The target is a DUF3606 domain-containing protein from Bradyrhizobium.

Target sequence: MLSSRPPRPIRTTLDLANAVQVKSVRRRLRISNTDLVRIVDKIGNSLTAIEKEVEIEKLTVQQCNAKDTPTTLE

Starting nanobody (VHH), numbered sequentially along its chain: QLQLQESGPGLVKPSETLSLTCTVSGGSLLIDDEYNGWIRQPPGKGLEWIGHIDDDGYTEYNPSLENRVTISVDTSKNQFSLKLSSVTAADTAVYYCARLRRGIAGGLIILYRGQGTLVTVSS

A model of the two together, with the target as the first chain:
């Protein structure tokens, strides 16, 4: 290591009071603030667990709604 | 109540850039957890999401268009804009500006939409 500063720590948990982190996570996972808060309340604040839970919930909704519902874009 | 109004030329020549502006009134231009975006409807077809921009300037674009699309904000005018470069006849559509949010499954839900403006790409 030739730098006098270490790299930033790798974040493994979400702090809901950290607005910058929360917004970055919402963008990456493509979820609303309401859904992110609900998931954290359900499973805790581990980023890996949150990402996994988001994917599970999106897949569950897709299986229950085989046809597109109106007005959803993407 | 929030109102969105599209403005811009209704006729664009092939290979040129389509440029539209949306003026926002009756509410805030930028709101956390909401997006300002563009959608279009080609004749006889369904709605197609073009892209959107959040309150910090982060953009997301439809992958099929992303190399030709720019969305930007002008807070001094309460406006956001669309530029779509290198247009062809396939870009002929009714264009809408919209206020969007994420739904339960992560898709986009239209909260408010303008009346739409027809843009024809023709010589």

All structures and binding outcomes here are computational predictions, and none has been measured.

What happens when the binder's CDR3 takes two replacements, R to Y at position 102 and I to T at position 109? R102 lies against target R30, I31 and S32 and forms a salt bridge with E74, while binder I109 only grazes target T71.

The pair is predicted to improve binding, and this mutant becomes the template, the best design so far and the base for further replacements. Y102 rests against target R30 and I31, T109 makes no steady contact, and binder D33 gains packing against target R26. Tyrosine probably helps by keeping a large side chain beside target R30 without the repulsion between two arginines, though this mutant cannot separate the two replacements.

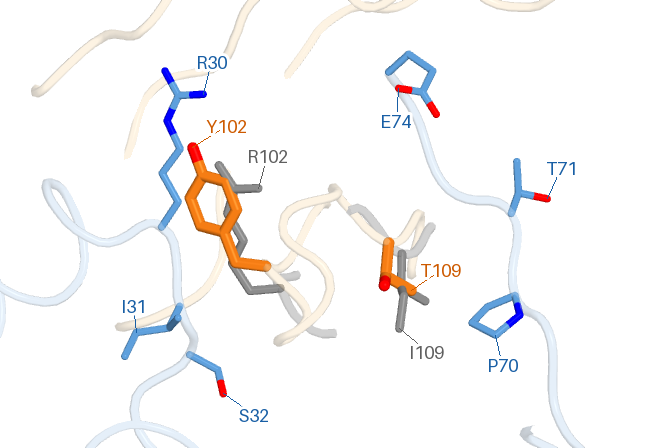
R to Y at position 102 and I to T at position 109, with old side chains gray, new ones orange and target residues, including R30, I31, T71 and E74, blue. Dashes in these pictures mark polar contacts in a single prediction; the text follows the consensus of the predictions, so the two can differ.

How does Y to V at position 102 fare? The template's tyrosine leans on target R30 and I31.

The mutant ranks far worse. It cannot be placed reliably on the target, so its contacts are unknown. Valine is hydrophobic but short and branched, and it may fail to cover a surface that both tyrosine and arginine can reach.

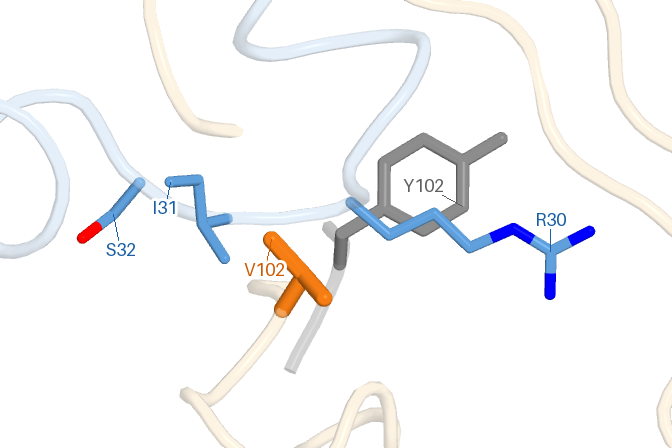
Y to V at position 102, beside target R30, I31 and S32.

What does D to G at position 32 do? This CDR1 aspartate forms salt bridges with target K23 and R26.

The replacement is predicted to impair binding severely, and no dependable pose emerges. Glycine has no side chain to pair with these positive residues of the target helix, and its flexibility may also loosen the loop.

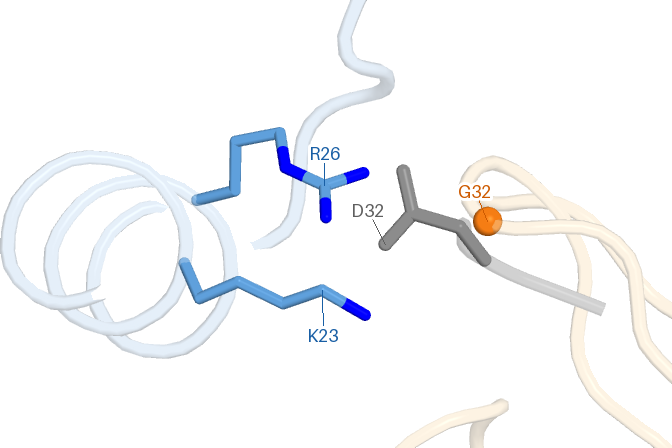
D to G at position 32, with target K23 and R26.

What follows from E to Y at position 60 together with L to V at position 108? E60, in the binder's CDR2, makes a salt bridge with target R30, and L108, in CDR3, sits against target L73.

The ranking is about the same, so the template stays. Y60 lies against target R27 and hydrogen-bonds to it, while V108 merely brushes target T71 and T72. The new contacts may offset the lost ones, or the originals may contribute little.

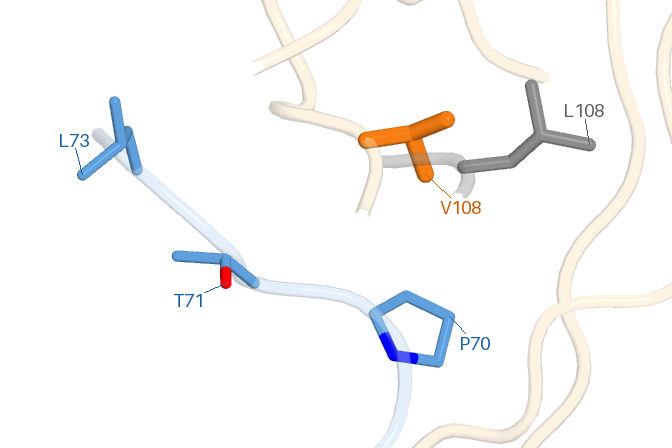
L to V at position 108, near target P70, T71 and L73.

How does the design respond to I to D at position 104? This CDR3 isoleucine nestles against target D35, E57 and V61.

The mutant is inferior by the score. The packing disappears, and D104 brings a negative charge close to target D35. Both probably count against it: unlike the basic patch around target K23, this part of the surface carries acids of its own.

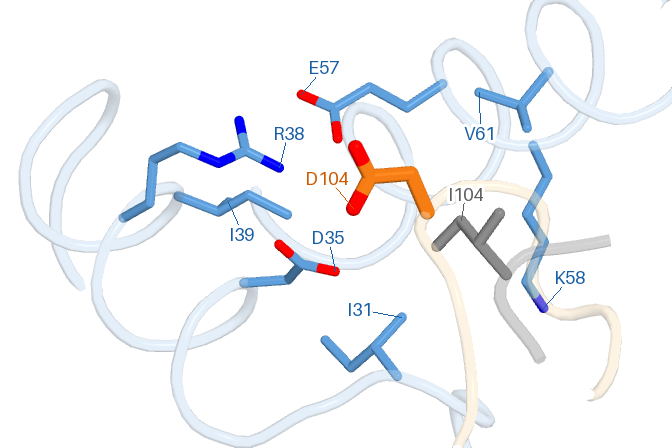
I to D at position 104, among target residues including D35, E57 and V61.

What about D to E at position 33 with L to M at position 108? Binder D33 fits against target R26, S32 and N33, forming a salt bridge with R26 and a hydrogen bond to the backbone of N33. Binder L108 touches target L73.

Together they are predicted to diminish binding greatly, leaving no trustworthy model of the complex. Glutamate keeps the charge, but its extra carbon could spoil a closely fitted hydrogen bond. The methionine may also be responsible.

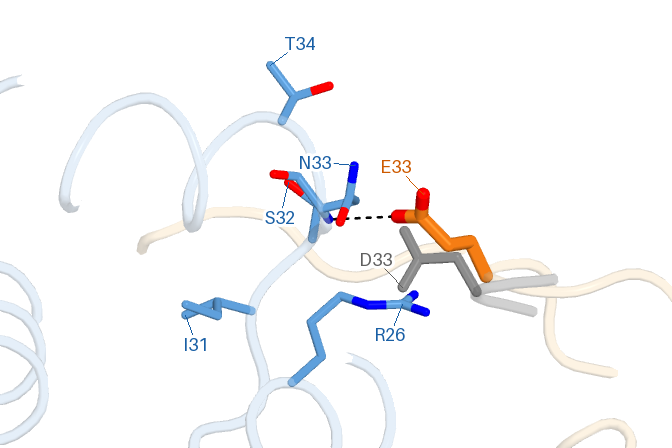
D to E at position 33, near target R26, S32 and N33.

What is the effect of D to E at position 54? The CDR2 aspartate forms a salt bridge with target R27.

Predicted binding is essentially unchanged, and the template is kept. E54 still pairs with target R27, although binder D56 loses its salt bridge to target K23. Either acid seems to serve here, perhaps because the long arginine can adjust to meet it.

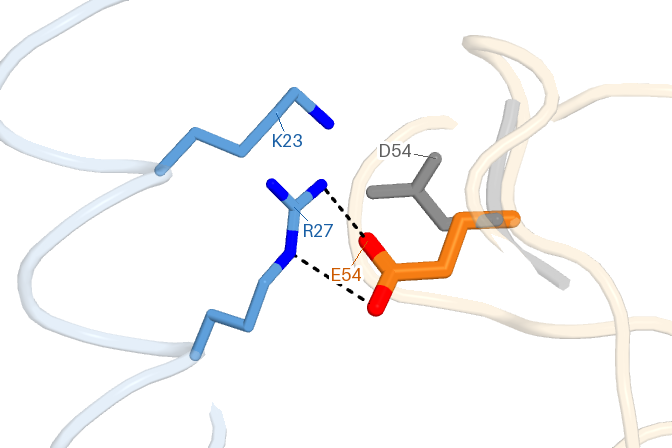
D to E at position 54, with target K23 and R27.

How do Y to A at position 102 and I to V at position 110 fare together? Binder Y102 covers target R30 and I31, and I110, also in CDR3, rests on target L73.

This mutant is far inferior by the score, and its position on the target is uncertain. Both replacements remove packing surface. The earlier valine result makes position 102 a plausible cause, but a contribution from position 110 cannot be excluded.

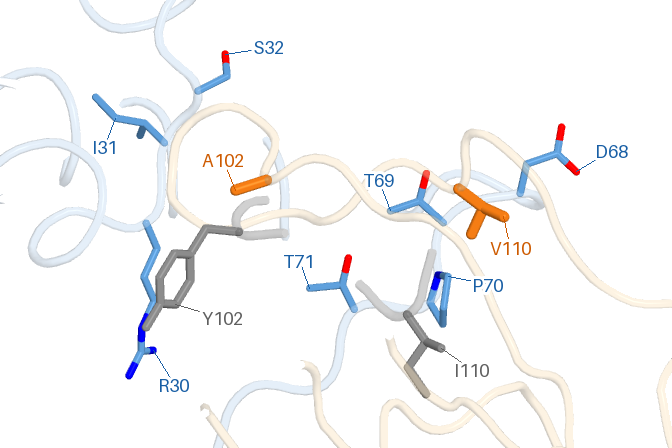
Y to A at position 102 and I to V at position 110, with target residues including R30, I31, P70 and T71.

What comes of Y to D at position 58? This CDR2 tyrosine lies along target R27.

The mutant ranks worse. D58 forms a salt bridge with target R27, and binder Y35 now packs against that arginine, but binder D56 loses its own bridge to it. The added acid seems to compete for a partner that is already served, so the aromatic contact is given up for little gain.

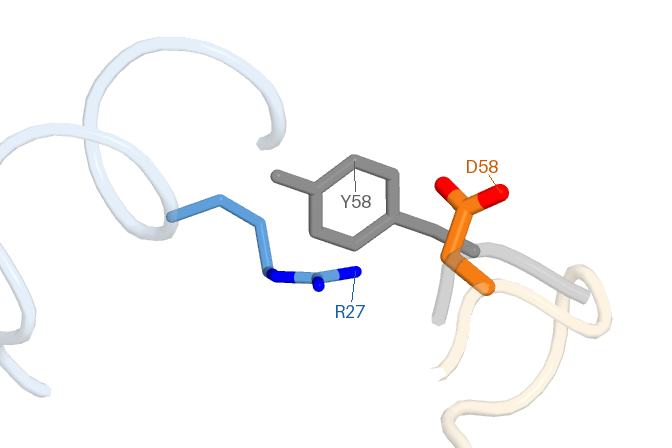
Y to D at position 58, beside target R27.

What happens with Y to T at position 102 plus I to Y at position 104? In the template, Y102 contacts target R30 and I31, and I104 contacts target D35, E57 and V61.

The combination is predicted to impair binding greatly and yields no reliable pose. Threonine resembles valine in shape and may likewise be too short at 102, while tyrosine may crowd the site at 104. Their effects cannot be told apart.

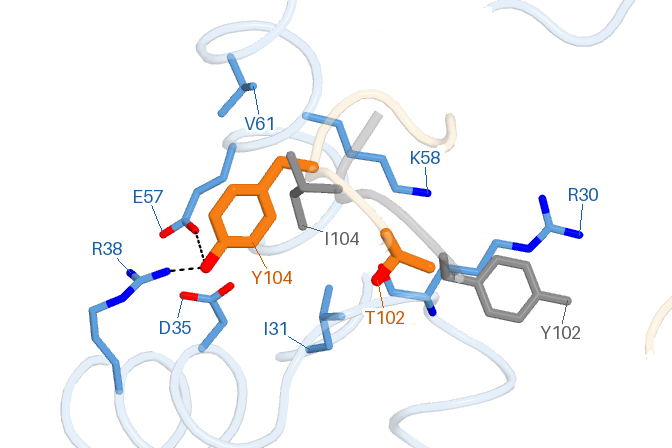
I to Y at position 104 and Y to T at position 102, near target R30, I31, D35, E57 and V61.

What does Y to R at position 102 do on its own? It exchanges the ring lying on target R30 and I31 for the starting residue, with binder T109 left in place.

The reversal is predicted to diminish binding. R102 regains the salt bridge with target E74 but again sets its positive charge near target R30. Binder D33 and D56 also lose packing against target R26 and K23, respectively. This isolates the advantage of tyrosine and suggests that the bridge does not repay the repulsion and lost packing.

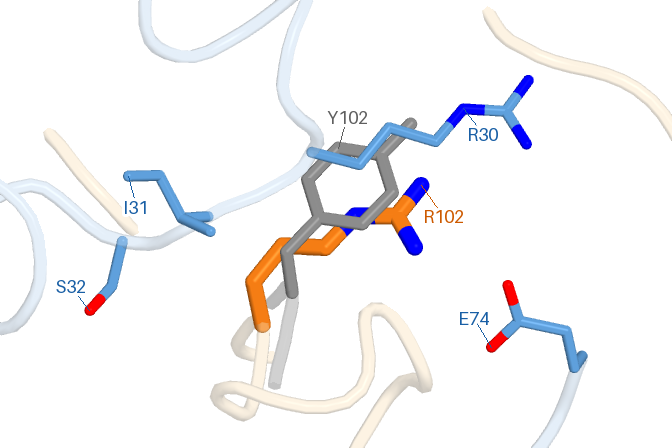
Y to R at position 102, with target R30, I31, S32 and E74.

How does G to R at position 106 turn out? The CDR3 glycine makes only glancing contact with target K58.

It is predicted to boost binding, and R106 joins the template. The arginine lies against T72 in the target's tail, while binder I104 gains packing with target I31 and K58. No salt bridge appears for R106, so the benefit may come from added contact and from a less flexible loop that seats I104 more fully.

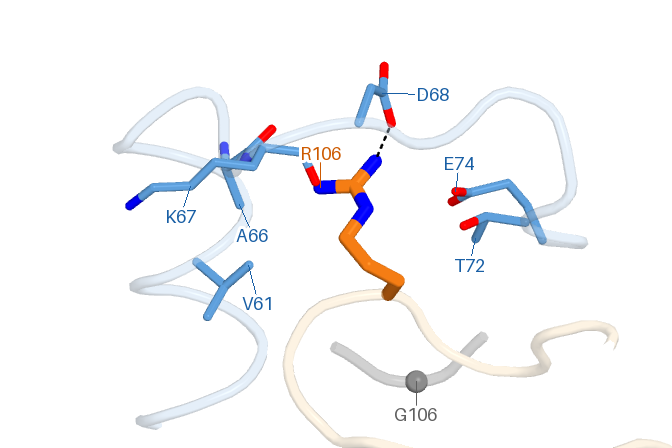
G to R at position 106, with the old binder laid onto the new pose near target V61, D68, T72 and E74.

What results from E to D at position 60 with T to L at position 109? Binder E60 pairs with target R30, and in this template T109 touches target T72.

The mutant ranks about level with the template and is not carried forward. D60 preserves the salt bridge, L109 has no lasting contact, and binder I104 picks up target V54. A shorter acid apparently still reaches its partner, and position 109 seems to matter little.

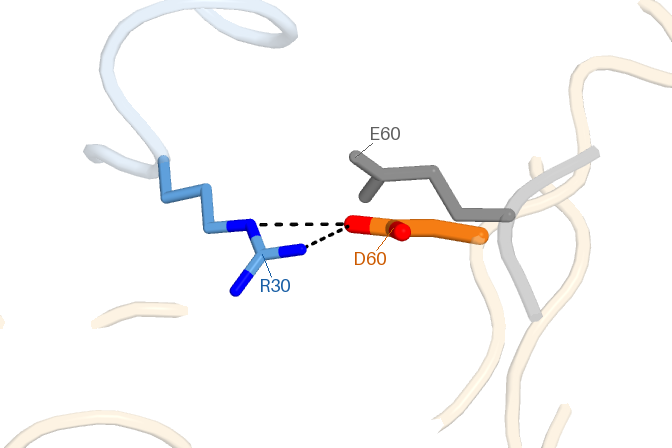
E to D at position 60, beside target R30.

What if D to F at position 55 is combined with D to Q at position 56? Both CDR2 aspartates form salt bridges with target K23, and D56 also bridges to target R27.

By the score, the mutant is far inferior, and no convincing bound arrangement is found. Removing neighboring negative charges probably leaves the target's basic helix poorly matched, although neither replacement can be blamed individually.

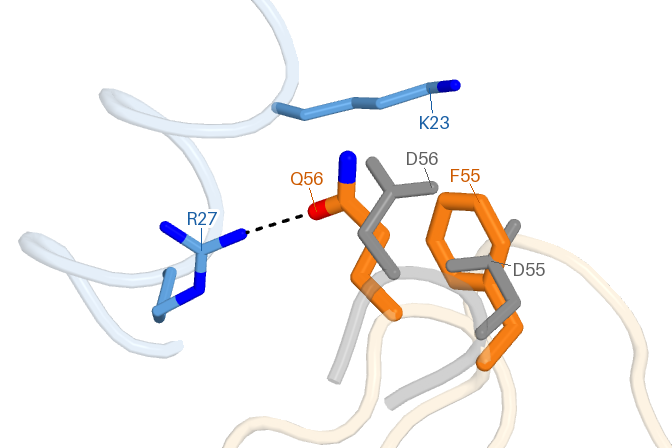
D to Q at position 56 and D to F at position 55, with target K23 and R27.

Where do Y to P at position 102 and R to A at position 106 leave the design? Binder Y102 sits on target R30 and I31, and binder R106 on target T72.

It ranks far worse. P102 still touches target R30 and I31, A106 just skims target E74, and binder D33 loses its packing against target R26. Proline offers less surface than tyrosine and constrains the backbone, so touching the same residues need not be worth as much. Losing the arginine may add to the cost.

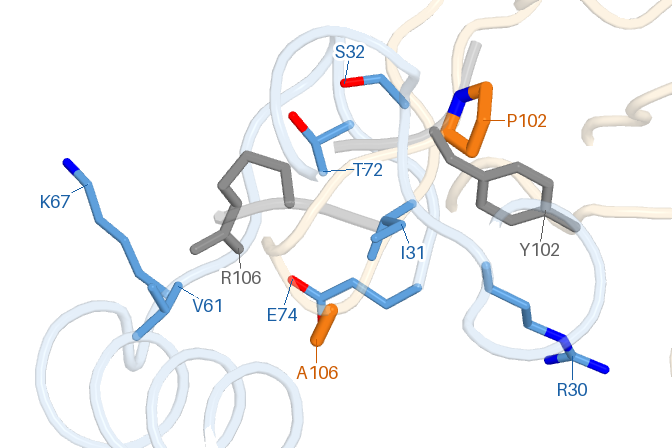
Y to P at position 102 and R to A at position 106, near target R30, I31, T72 and E74.

What do G to N at position 103 and I to F at position 110 do together? G103, in the binder's CDR3, hardly reaches target D35, while binder I110 packs against target L73.

They are predicted to leave binding much as it was, and the template stands. N103 remains at the edge of target D35, and F110 keeps the contact with target L73. Binder I104 gains target V54, but framework residue L47 loses target L73. There appears to be room for a larger hydrophobic side chain at 110, with small gains and losses possibly cancelling.

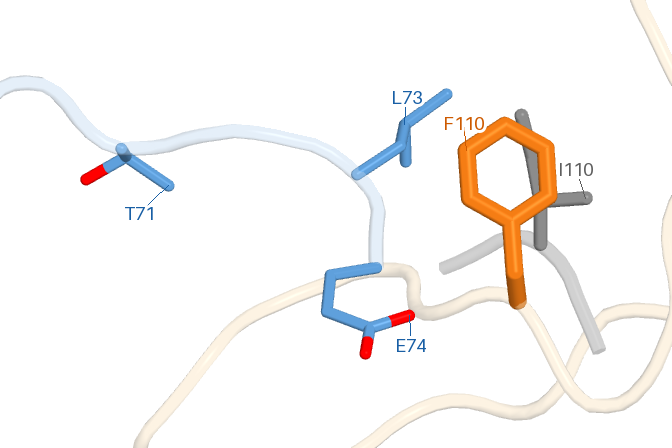
I to F at position 110, with target T71, L73 and E74.

How does D to G at position 32 fare alongside I to L at position 104? Binder D32 bridges to target K23 and R26. Binder I104 packs among target I31, D35, E57 and K58, and its backbone hydrogen-bonds to D35.

The pair is predicted to diminish binding sharply. L104 retains those contacts, whereas G32 offers only a backbone hydrogen bond to target R26, and binder D33 loses packing on that arginine. The missing salt bridges are the likelier cause, since glycine at 32 was very costly on its own.

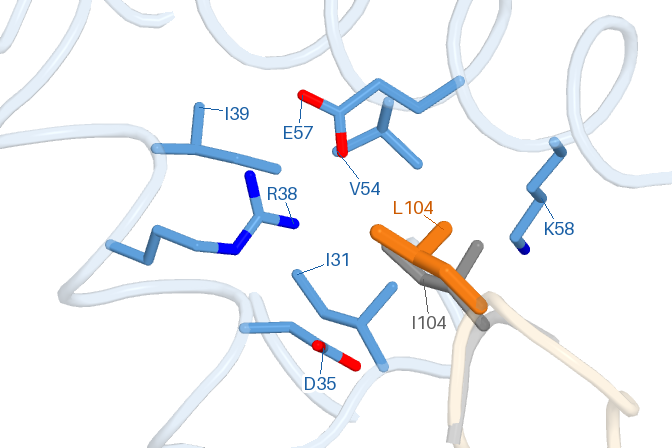
I to L at position 104, among target residues including I31, D35, E57 and K58.

What is the result of I to R at position 104? The isoleucine lies against target I31, D35, E57 and K58, a site with both hydrocarbon surface and charged groups.

The replacement is predicted to impair binding. R104 keeps the backbone hydrogen bond to target D35 and forms a salt bridge with target E57, but it also presses against the positive target R38. The pose shifts, with binder E60 gaining packing on target R30 and binder I110 leaving target L73. As aspartate also ranked worse, this site seems to favor hydrophobic packing over either charge.

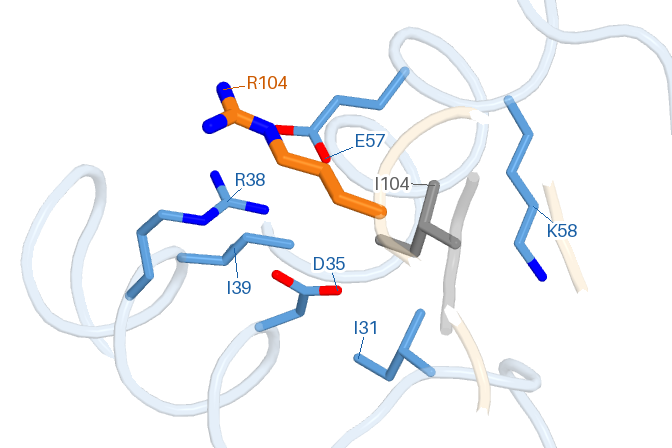
I to R at position 104, near target D35, R38 and E57.

What happens with G to S at position 103? The glycine only brushes target D35.

The mutant is superior by the score and becomes the template. S103 itself still scarcely touches target D35, so its own contacts do not explain the gain. Neighboring I104 adds packing against target V54, but that contact also appeared in mutants that ranked level. Serine may subtly steady the loop.

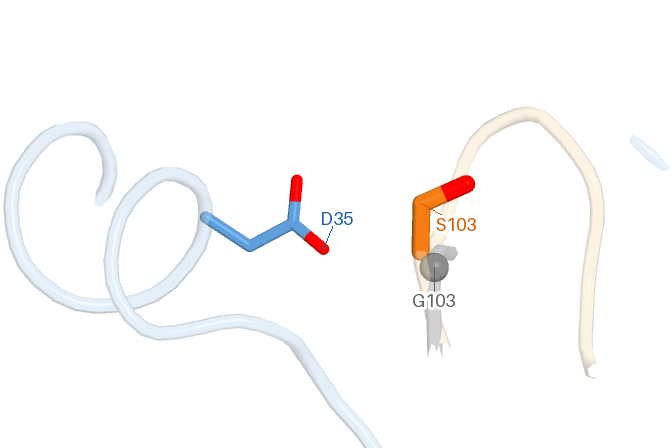
G to S at position 103, beside target D35.

The best design overall carries R to Y at position 102, G to S at position 103, G to R at position 106 and I to T at position 109. It ranks far better than the starting nanobody, and its interface is predicted with moderate confidence.

Final sequence: QLQLQESGPGLVKPSETLSLTCTVSGGSLLIDDEYNGWIRQPPGKGLEWIGHIDDDGYTEYNPSLENRVTISVDTSKNQFSLKLSSVTAADTAVYYCARLRYSIARGLTILYRGQGTLVTVSS

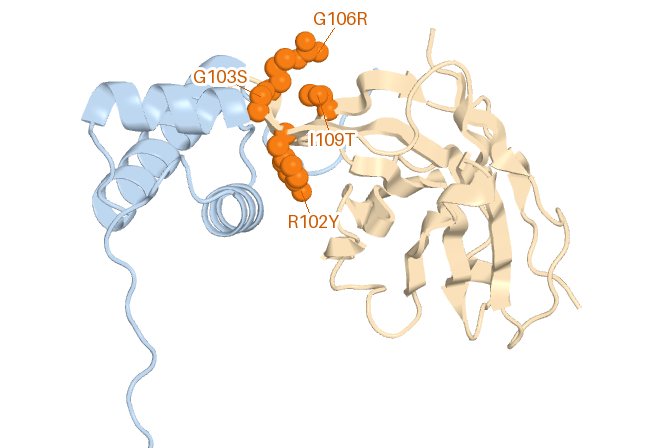
The whole final complex, with the target pale blue, the binder pale orange and the side chains that differ from the start as orange spheres.

Against this target, the predictions favor acidic CDR1 and CDR2 loops facing target K23, R26, R27 and R30. Binder D32 has the clearest support, and D33 and the D55 and D56 pair are worth keeping, although they were changed only in double mutants. Position 54 accepts either acid, position 60 appears tolerant, and position 58 does better with tyrosine against target R27 than with another aspartate.

In CDR3, the predictions favor a large, uncharged ring at 102 over target R30 and I31, and an aliphatic side chain such as isoleucine at 104, among target I31, D35, V54, E57 and K58. Hydrophobic residues at binder positions 47 and 110 meet target L73. Serine at 103 and arginine at 106 each rank above glycine, perhaps by shaping the loop, since neither is among the main contacts of the final model. The changes to avoid are stripping the acids that face target K23 and R26, putting a small or positive residue at 102, and placing either charge at 104, even when a new salt bridge is on offer.